# Designing a minibinder against a halobacterial output domain

A lone tryptophan sits on the β-sheet of the target, a halobacterial output domain-containing protein, next to a strand whose backbone is open to pairing.

Target sequence: MRHHQRRRTDADTCDPTDPYTGNSLGHEQLLEALVTGLLGGDTLEHLCTDADLPVLVDDTGEPVTVTARTYPDASVLTLDHGIWLELSDGSVFGLTVTVSRRPTVEVQLRG

Starting 90-residue minibinder: LSVILEVIRREFERILRRRGHTFTVRLAEVGNISILEIDVRRDGRSAHFVLILVDASASDWEEDAERAQRYAAGERRLPFNSAEFARLLR

Folding the sequences together gives this model.
């Protein structure tokens, strides 16, 4: 049951060679669900502490919280997939999710 | 900002490891753009995702997001847009 709940082998199985982005919604939806569930509410403080990272605080020293919603849920007008992040310190971020296949192993994003 | 993506990276690694996926997760910063790259493989199936984080609080985030997508596509290093991305997937 847990494996079936965690992984969809049915219609939401991603085929990276399929040009329909809608047909790969399983992977994008999975990432969106993971991020929104991961960052919601007071979770960011706990995750920072558990990761031994600095806890983000606002100008008053309160831990920053995050409201994470998919672009449609946040009424963001875009064709892209992603998560709209509103932080309690007033910061706003767009986290755009894309599905890709690297044509080589250049990995231009290896920073 | 990079703290947010580092948290996301760490939690994705925990989840993927617990579920038995083979994976690579990388974090990069280019200018004011942060990029998280995820390569996941299991059971003969694989996926590659790029998450692009852009600060929308003080700028036109849509233009920055488009520039970041073109940068991620590796076009000298011009980012690719969604249509170019779909072409790479065939």
């Amino acid at each position: 049951m847990r494996h079936h709940q965690r992984r969809r082998t049915d219609a939401d199985t991603c085929d990276p060679t399929d040009p329909y982005t809608g047909n790969s919604l399983g992977h994008e939806q999975l990432l969106e669900a993971l991020v929104t569930g991961l960052l919601g509410g007071d979770t960011l403080e706990h995750l920072c502490t558990d990761a031994d990272l600095p806890v983000l605080v606002d100008d008053t020293g309160e831990p920053v919280t995050v409201t994470a919603r998919t672009y449609p849920d946040a009424s963001v007008l875009t064709l892209d997939h992603g998560i709209w992040l509103e932080l309690s310190d007033g910061s706003v971020f767009g986290l755009t999710v894309t599905v890709s296949r690297r044509p080589t192993v250049e990995v231009q994003l290896r920073g | 900002l990079s703290v947010i993506l580092e948290v996301i990276r760490r939690e994705f690694e925990r989840i993927l490891r617990r579920r038995g996926h083979t994976f690579t997760v990388r974090l990069a910063e280019v200018g004011n753009i942060s990029i998280l790259e995820i390569d996941v493989r299991r059971d003969g199936r694989s996926a590659h995702f790029v998450l692009i984080l852009v600060d929308a609080s003080a700028s036109d985030w849509e233009e920055d997001a488009e520039r970041a997508q073109r940068y991620a596509a590796g076009e000298r290093r011009l980012p690719f847009n969604s249509a170019e991305f779909a072409r790479l997937l065939r």

In the starting complex, the binder's third strand paired with target residues G94 to S100. Its first helix lay across a leucine-rich surface, while its A56 and W61 met the target's tryptophan, W84. All structures and binding effects here came from computation, not measurement. Each variant was compared with its parent, the best design at that point.

## 1. H48N

Substituting H48N in the binder's third strand left predicted affinity about the same. Asparagine kept the backbone pairing and packing with target S100 but lacked histidine's additional hydrogen bond. The pose shifted, bringing binder H21, R41 and R42 to target Y20, perhaps in compensation. The parent was retained.

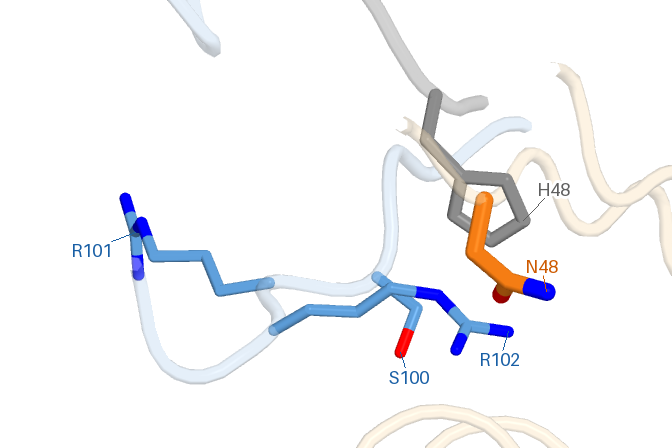
H48N beside target S100, R101 and R102, with the old side chain gray, the new one orange and target residues blue. Throughout, dashed lines are the polar contacts of just the one model drawn; the text goes by what most predictions agree on, which may be fewer bonds.

## 2. A65K

With A65K in the second helix, predicted affinity increased. Alanine had only grazed target T96. In a shifted pose, lysine lay against T96, hydrogen-bonded to T78 and formed a salt bridge with D80. Its length and positive charge probably suited a polar patch beyond alanine's reach. This variant became the parent.

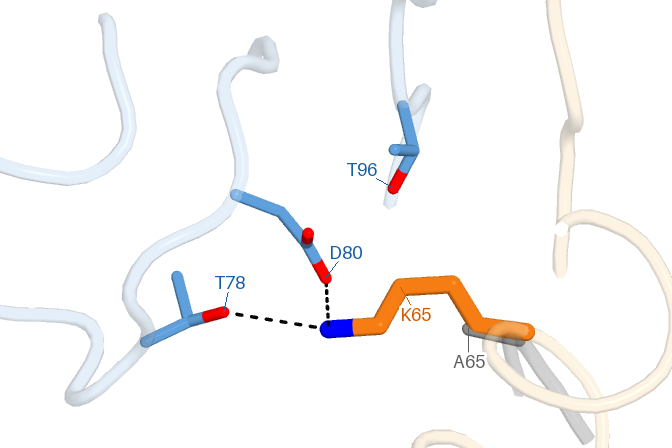
A65K with target T78, D80 and T96.

## 3. R10Y and D39S

Combining R10Y in the first helix with D39S in the second strand hardly changed the ranking. The pose moved, but tyrosine preserved arginine's hydrogen bond to the target's D50 backbone and its contact with A51, adding packing against D50. Serine gave up a salt bridge to target R102. Opposing effects may have cancelled, and neither substitution was kept.

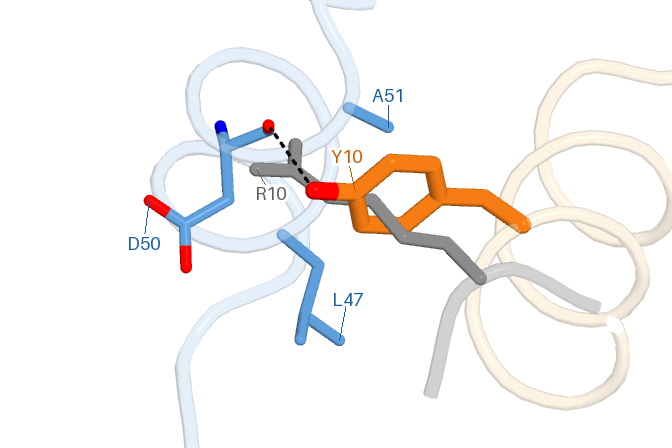
R10Y near target L47, D50 and A51.

## 4. E11Q and R76T

The pair E11Q and R76T matched the parent in silico and was set aside. On the first helix, glutamine rested against target L38 as glutamate had, suggesting that this contact needed no charge. Loop position 76 made no lasting contact either way. Elsewhere, binder R14 gained a salt bridge with target D50.

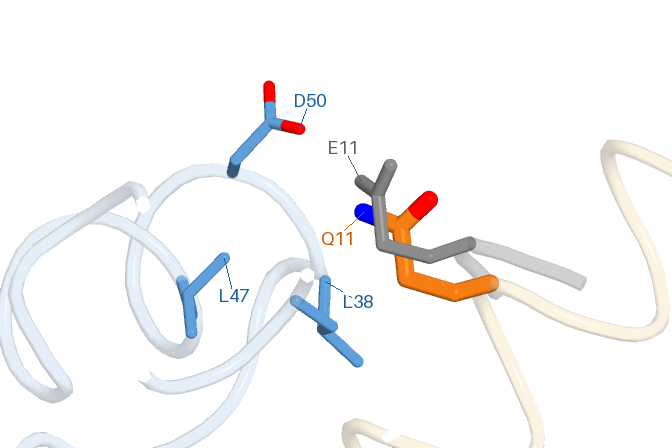
E11Q alongside target L38, L47 and D50.

## 5. R10K

R10K, on the first helix, outperformed the parent in silico and was carried forward. Both side chains touched target A51, but the hydrogen bond moved from the backbone of D50 to that of A51. The pose also shifted, bringing binder I8 against target V35. With the charge unchanged, the benefit may have come from this reseating.

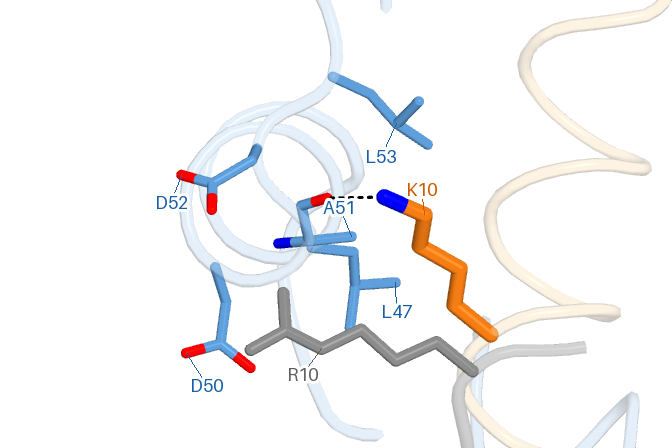
R10K with target L47, D50, A51, D52 and L53.

## 6. G44D and A56P

Predicted affinity decreased with the loop substitutions G44D and A56P, so both were dropped. Proline still touched target W84, V92 and F93 but, lacking an amide hydrogen, lost alanine's backbone hydrogen bond with V92. Aspartate merely brushed the target's tail, where glycine had made no steady contact. The binder shifted, and its I4 left target L85. Broken pairing was a plausible cause, although the substitutions were not separated.

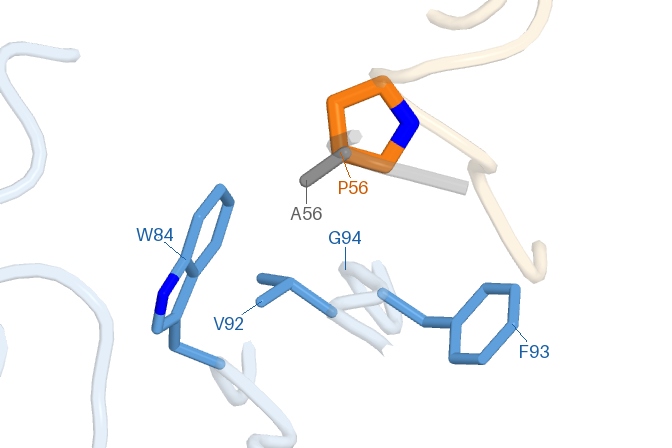
A56P beside target W84, V92, F93 and G94.

## 7. A56W

The A56W variant ranked far worse and was rejected. Tryptophan retained the loop's contacts with target W84, V92 and F93, including the backbone hydrogen bond. However, the pose changed: binder I4, H48 and W61 lost packing against target L85, S100 and V76, respectively, though binder F49 reached target H27. Accommodating the bulky ring apparently disturbed the wider interface.

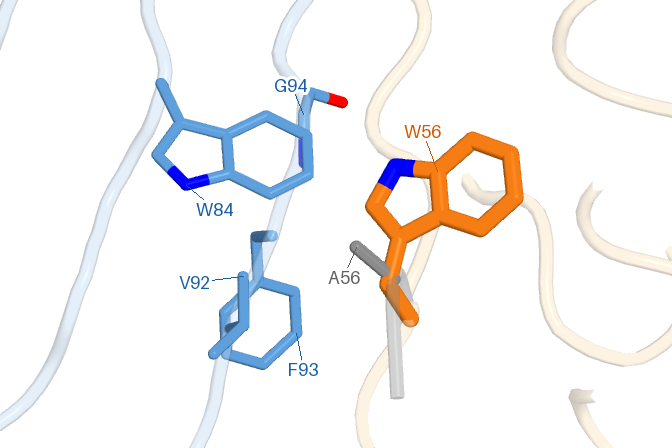
A56W amid target W84, V92, F93 and G94.

## 8. L16F and A47L

Together, L16F in the first helix and A47L in the third strand increased predicted affinity, giving a new parent. Neither position had previously held a steady contact. Now phenylalanine met target P16 and L34, while leucine met P16, H27 and P103.

In the shifted pose, binder H21 engaged target D15 and P16, and binder R42 formed a salt bridge with D15, although binder I8, H48 and L51 lost some packing. The larger hydrophobic side chains probably helped recruit the target's N-terminal loop, but neither could be credited alone.

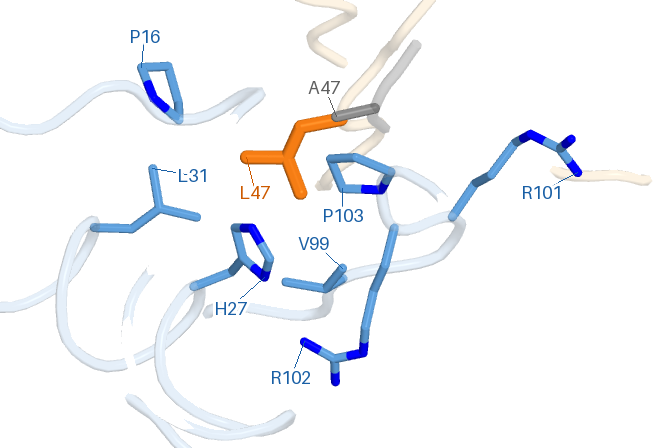
A47L among target P16, H27, L31, V99 and P103.

## 9. E11K

E11K made no appreciable difference to predicted affinity and was not adopted. This first-helix position kept its contact with target L38 but exchanged packing against L47 for a salt bridge with D50. Binder R14 also paired with D50, while binder W61 lost target V76. Salt bridges near solvent often gain little, because the charges must shed water to meet.

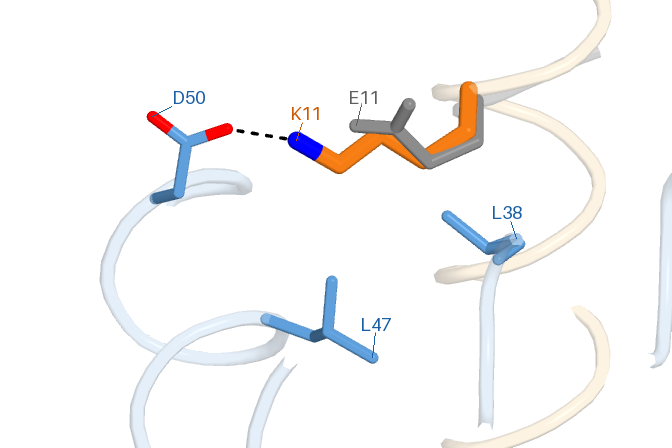
E11K next to target L38, L47 and D50.

## 10. I8L

The first-helix variant I8L ranked level with the parent, which stayed in place. Isoleucine had touched target L39, and leucine reached V35 and L38 as well. Elsewhere, binder V40 gained target T17 and binder F16 lost target L34. This hydrophobic surface seemed to accept either isomer.

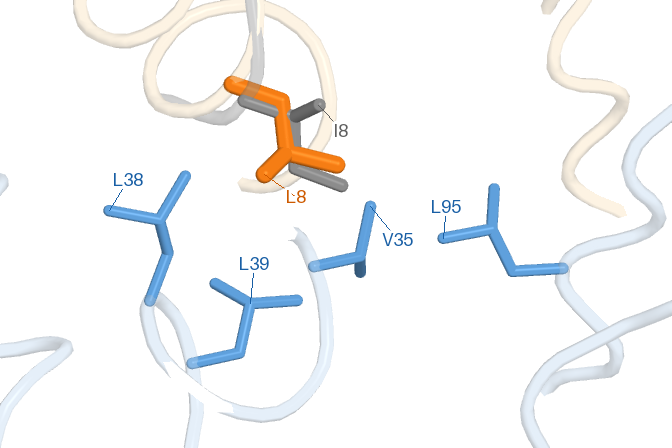
I8L with target V35, L38, L39 and L95.

## 11. E62M

Predicted affinity held steady with E62M in the second helix. Glutamate had only skimmed target L77, and methionine made similarly faint contact with V76, L77 and T78. The position was probably too peripheral to bury a hydrophobic side chain usefully. Glutamate stayed.

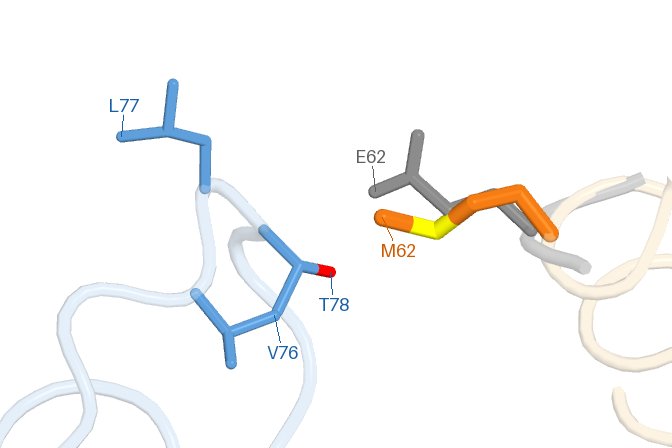
E62M near target V76, L77 and T78.

## 12. R19L

R19L, late in the first helix, performed like the parent in silico and was not kept. Arginine had hydrogen-bonded to the backbone of target D12 and C14 and rested against T13 and C14, whereas leucine scarcely reached that segment. Either those bonds contributed little, or changes elsewhere, including a new hydrogen bond from binder S46 to target R101, offset their loss.

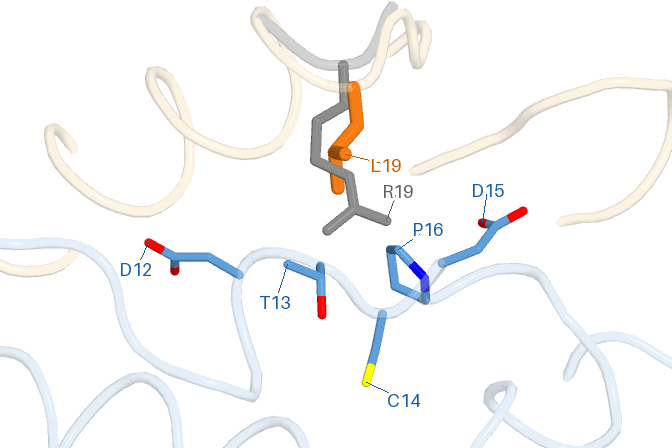
R19L beside target residues D12 through P16.

## 13. I4V

Shortening a first-helix side chain through I4V left the ranking essentially unchanged. Valine contacted target L44 in place of L87, trading one hydrophobic neighbor for another. Binder I8 regained target V35 while binder K10 lost its packing against target A51, another apparently even exchange. The parent was retained.

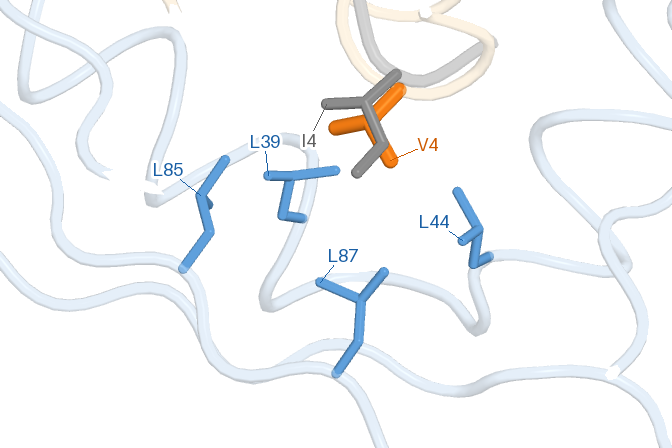
I4V among target L39, L44, L85 and L87.

## 14. K10R

The reversion K10R ranked about the same, so lysine remained. Arginine kept the contact with target A51 and returned the hydrogen bond from the A51 backbone to that of D50. Lysine's earlier advantage thus did not recur once binder F16 and L47 were present. It may have depended on the overall pose, since the local contacts did not explain the difference.

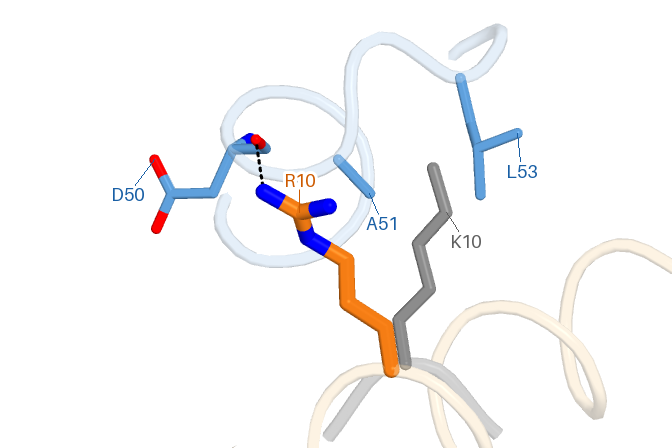
K10R with target D50, A51 and L53.

## 15. E11K and Q69K

Pairing E11K with the second-helix substitution Q69K brought no clear change in predicted affinity, and neither was retained. Binder K11 again traded target L47 for a salt bridge with D50. Binder K69 replaced glutamine's hydrogen bond to target T98 with packing and a salt bridge at D80. Meanwhile, binder F16 moved from target P16 and L34 to P19, and binder H21 lost its bond to target D15, possibly offsetting the new charge pairs.

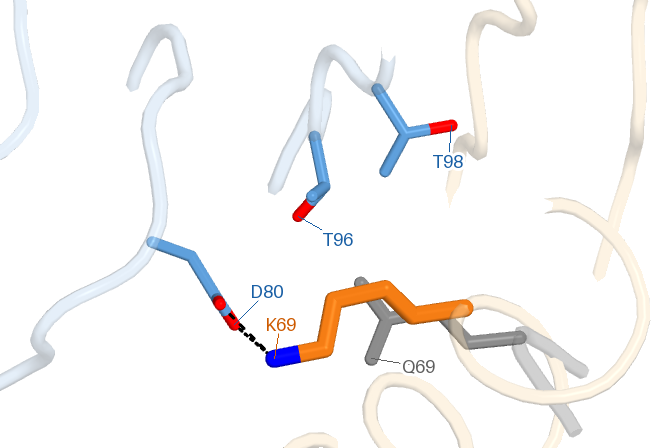
Q69K alongside target D80, T96 and T98.

## 16. I15V and F16D

The variant carrying I15V and F16D in the first helix underperformed in silico and was discarded. Binder position 15 had no stable contact before or after. Aspartate lost phenylalanine's packing against target P16 and L34, the pose shifted, and binder H21 released target D15 and P16. A carboxylate probably suited this hydrophobic patch beside an acidic loop poorly, though a contribution from I15V could not be excluded.

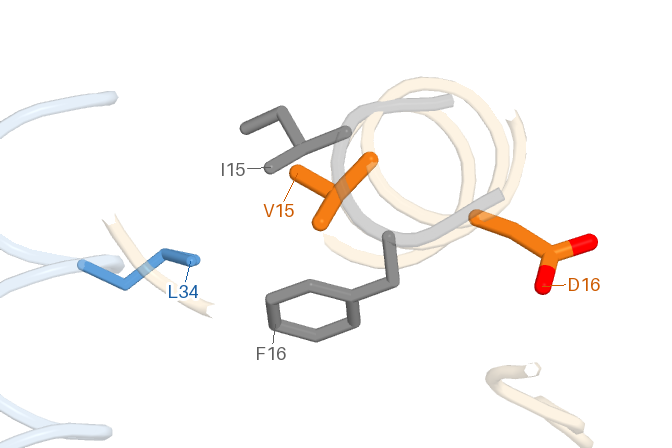
F16D and I15V with target L34, the old binder superimposed on the new pose.

## 17. L47M

With L47M in the third strand, the design tied with its parent in silico. Methionine kept leucine's contacts with target P16, H27 and P103 and extended to L31 and V99. Binder F16 and H21 lost some packing, however, so the longer chain may simply have redistributed contact within the patch. Leucine was kept.

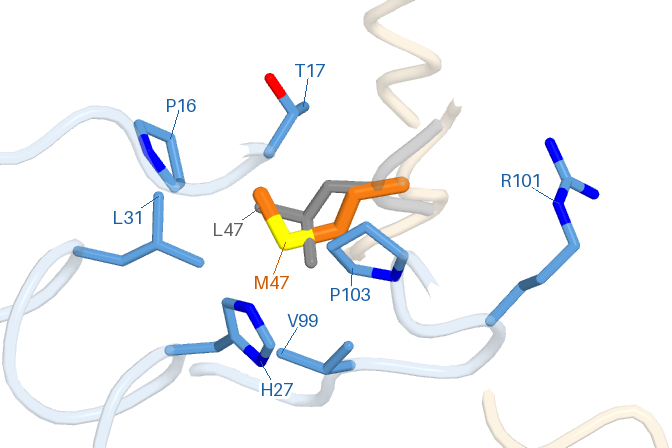
L47M among target P16, H27, L31, V99 and P103.

## 18. H48N and V50A

The third-strand substitutions H48N and V50A left predicted affinity much as it was and were not carried forward. Asparagine preserved histidine's backbone bonds with target S100 and R101, and alanine preserved valine's with T98. Strand pairing uses main-chain atoms, which likely explained the tolerance.

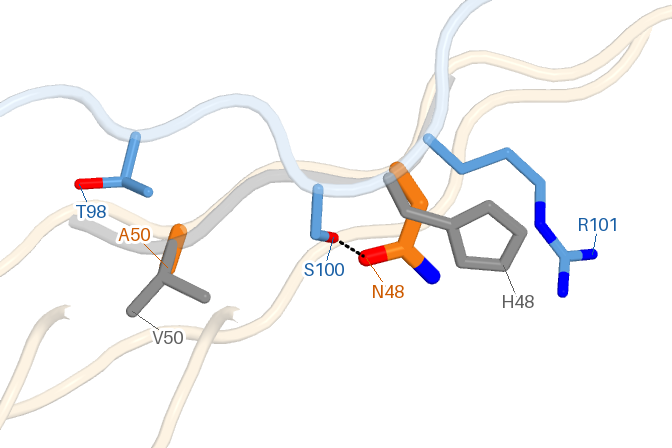
H48N and V50A opposite target T98, S100 and R101.

## 19. R19K

R19K ranked alongside the parent and did not replace it. Lysine still touched target C14 from the first helix, but lost arginine's contact with T13 and its hydrogen bonds to the D12 and C14 backbone. Taken with R19L, this suggested that those bonds were dispensable.

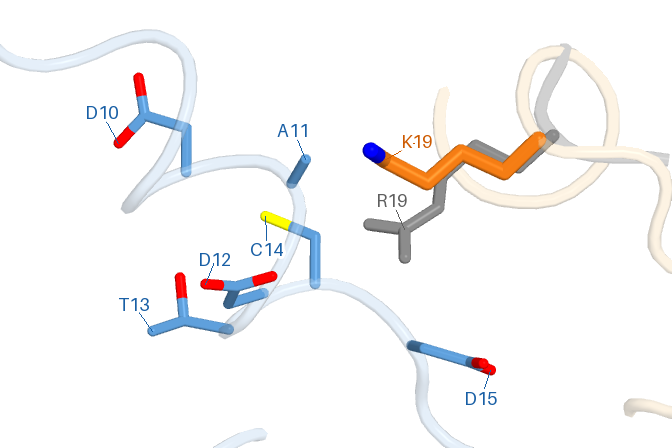
R19K near target residues D10 through D15.

## The final design and what the predictions favor

The best design was variant 8, which carried R10K, L16F, A47L and A65K. It ranked far better than the start, and its interface was predicted with confidence.

Final sequence: LSVILEVIRKEFERIFRRRGHTFTVRLAEVGNISILEIDVRRDGRSLHFVLILVDASASDWEEDKERAQRYAAGERRLPFNSAEFARLLR

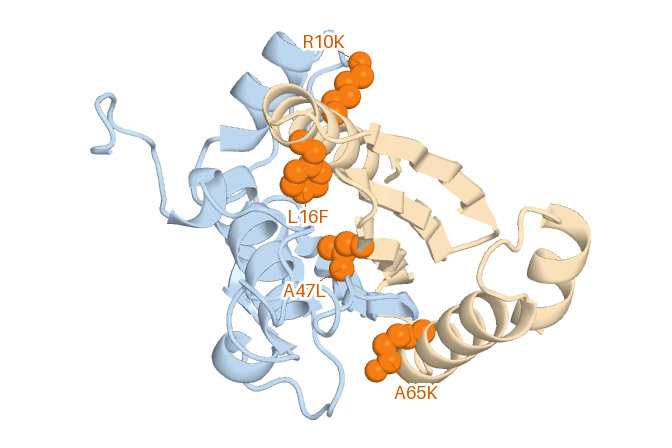
The final complex, with the target pale blue, the binder pale orange and side chains that differ from the start as orange spheres.

The predictions favor a binder whose positions 48 to 56 pair with the target's backbone from R101 to V92. Binder F49, L51 and L53 supplied hydrophobic packing along this strand, and W61 met target W84, though none was varied. First-helix positions 4, 7, 8 and 12 covered the adjoining nonpolar surface, with similar aliphatic residues tolerated at 4 and 8.

Around that core, the predictions favor lysine at binder position 65, facing target T78 and D80. They also favor a hydrophobic pair near target P16: phenylalanine at binder position 16 with leucine or methionine at 47. Lysine at 10 helped in one background only, and positions 11, 19, 48 and 62 tolerated the changes tried.

Extra salt bridges to target D50 brought no clear predicted gain. The models argue against bulk at binder position 56 and, less certainly, against proline there or aspartate at 16. Beside the target's tryptophan, they favor a small residue with its backbone free to pair.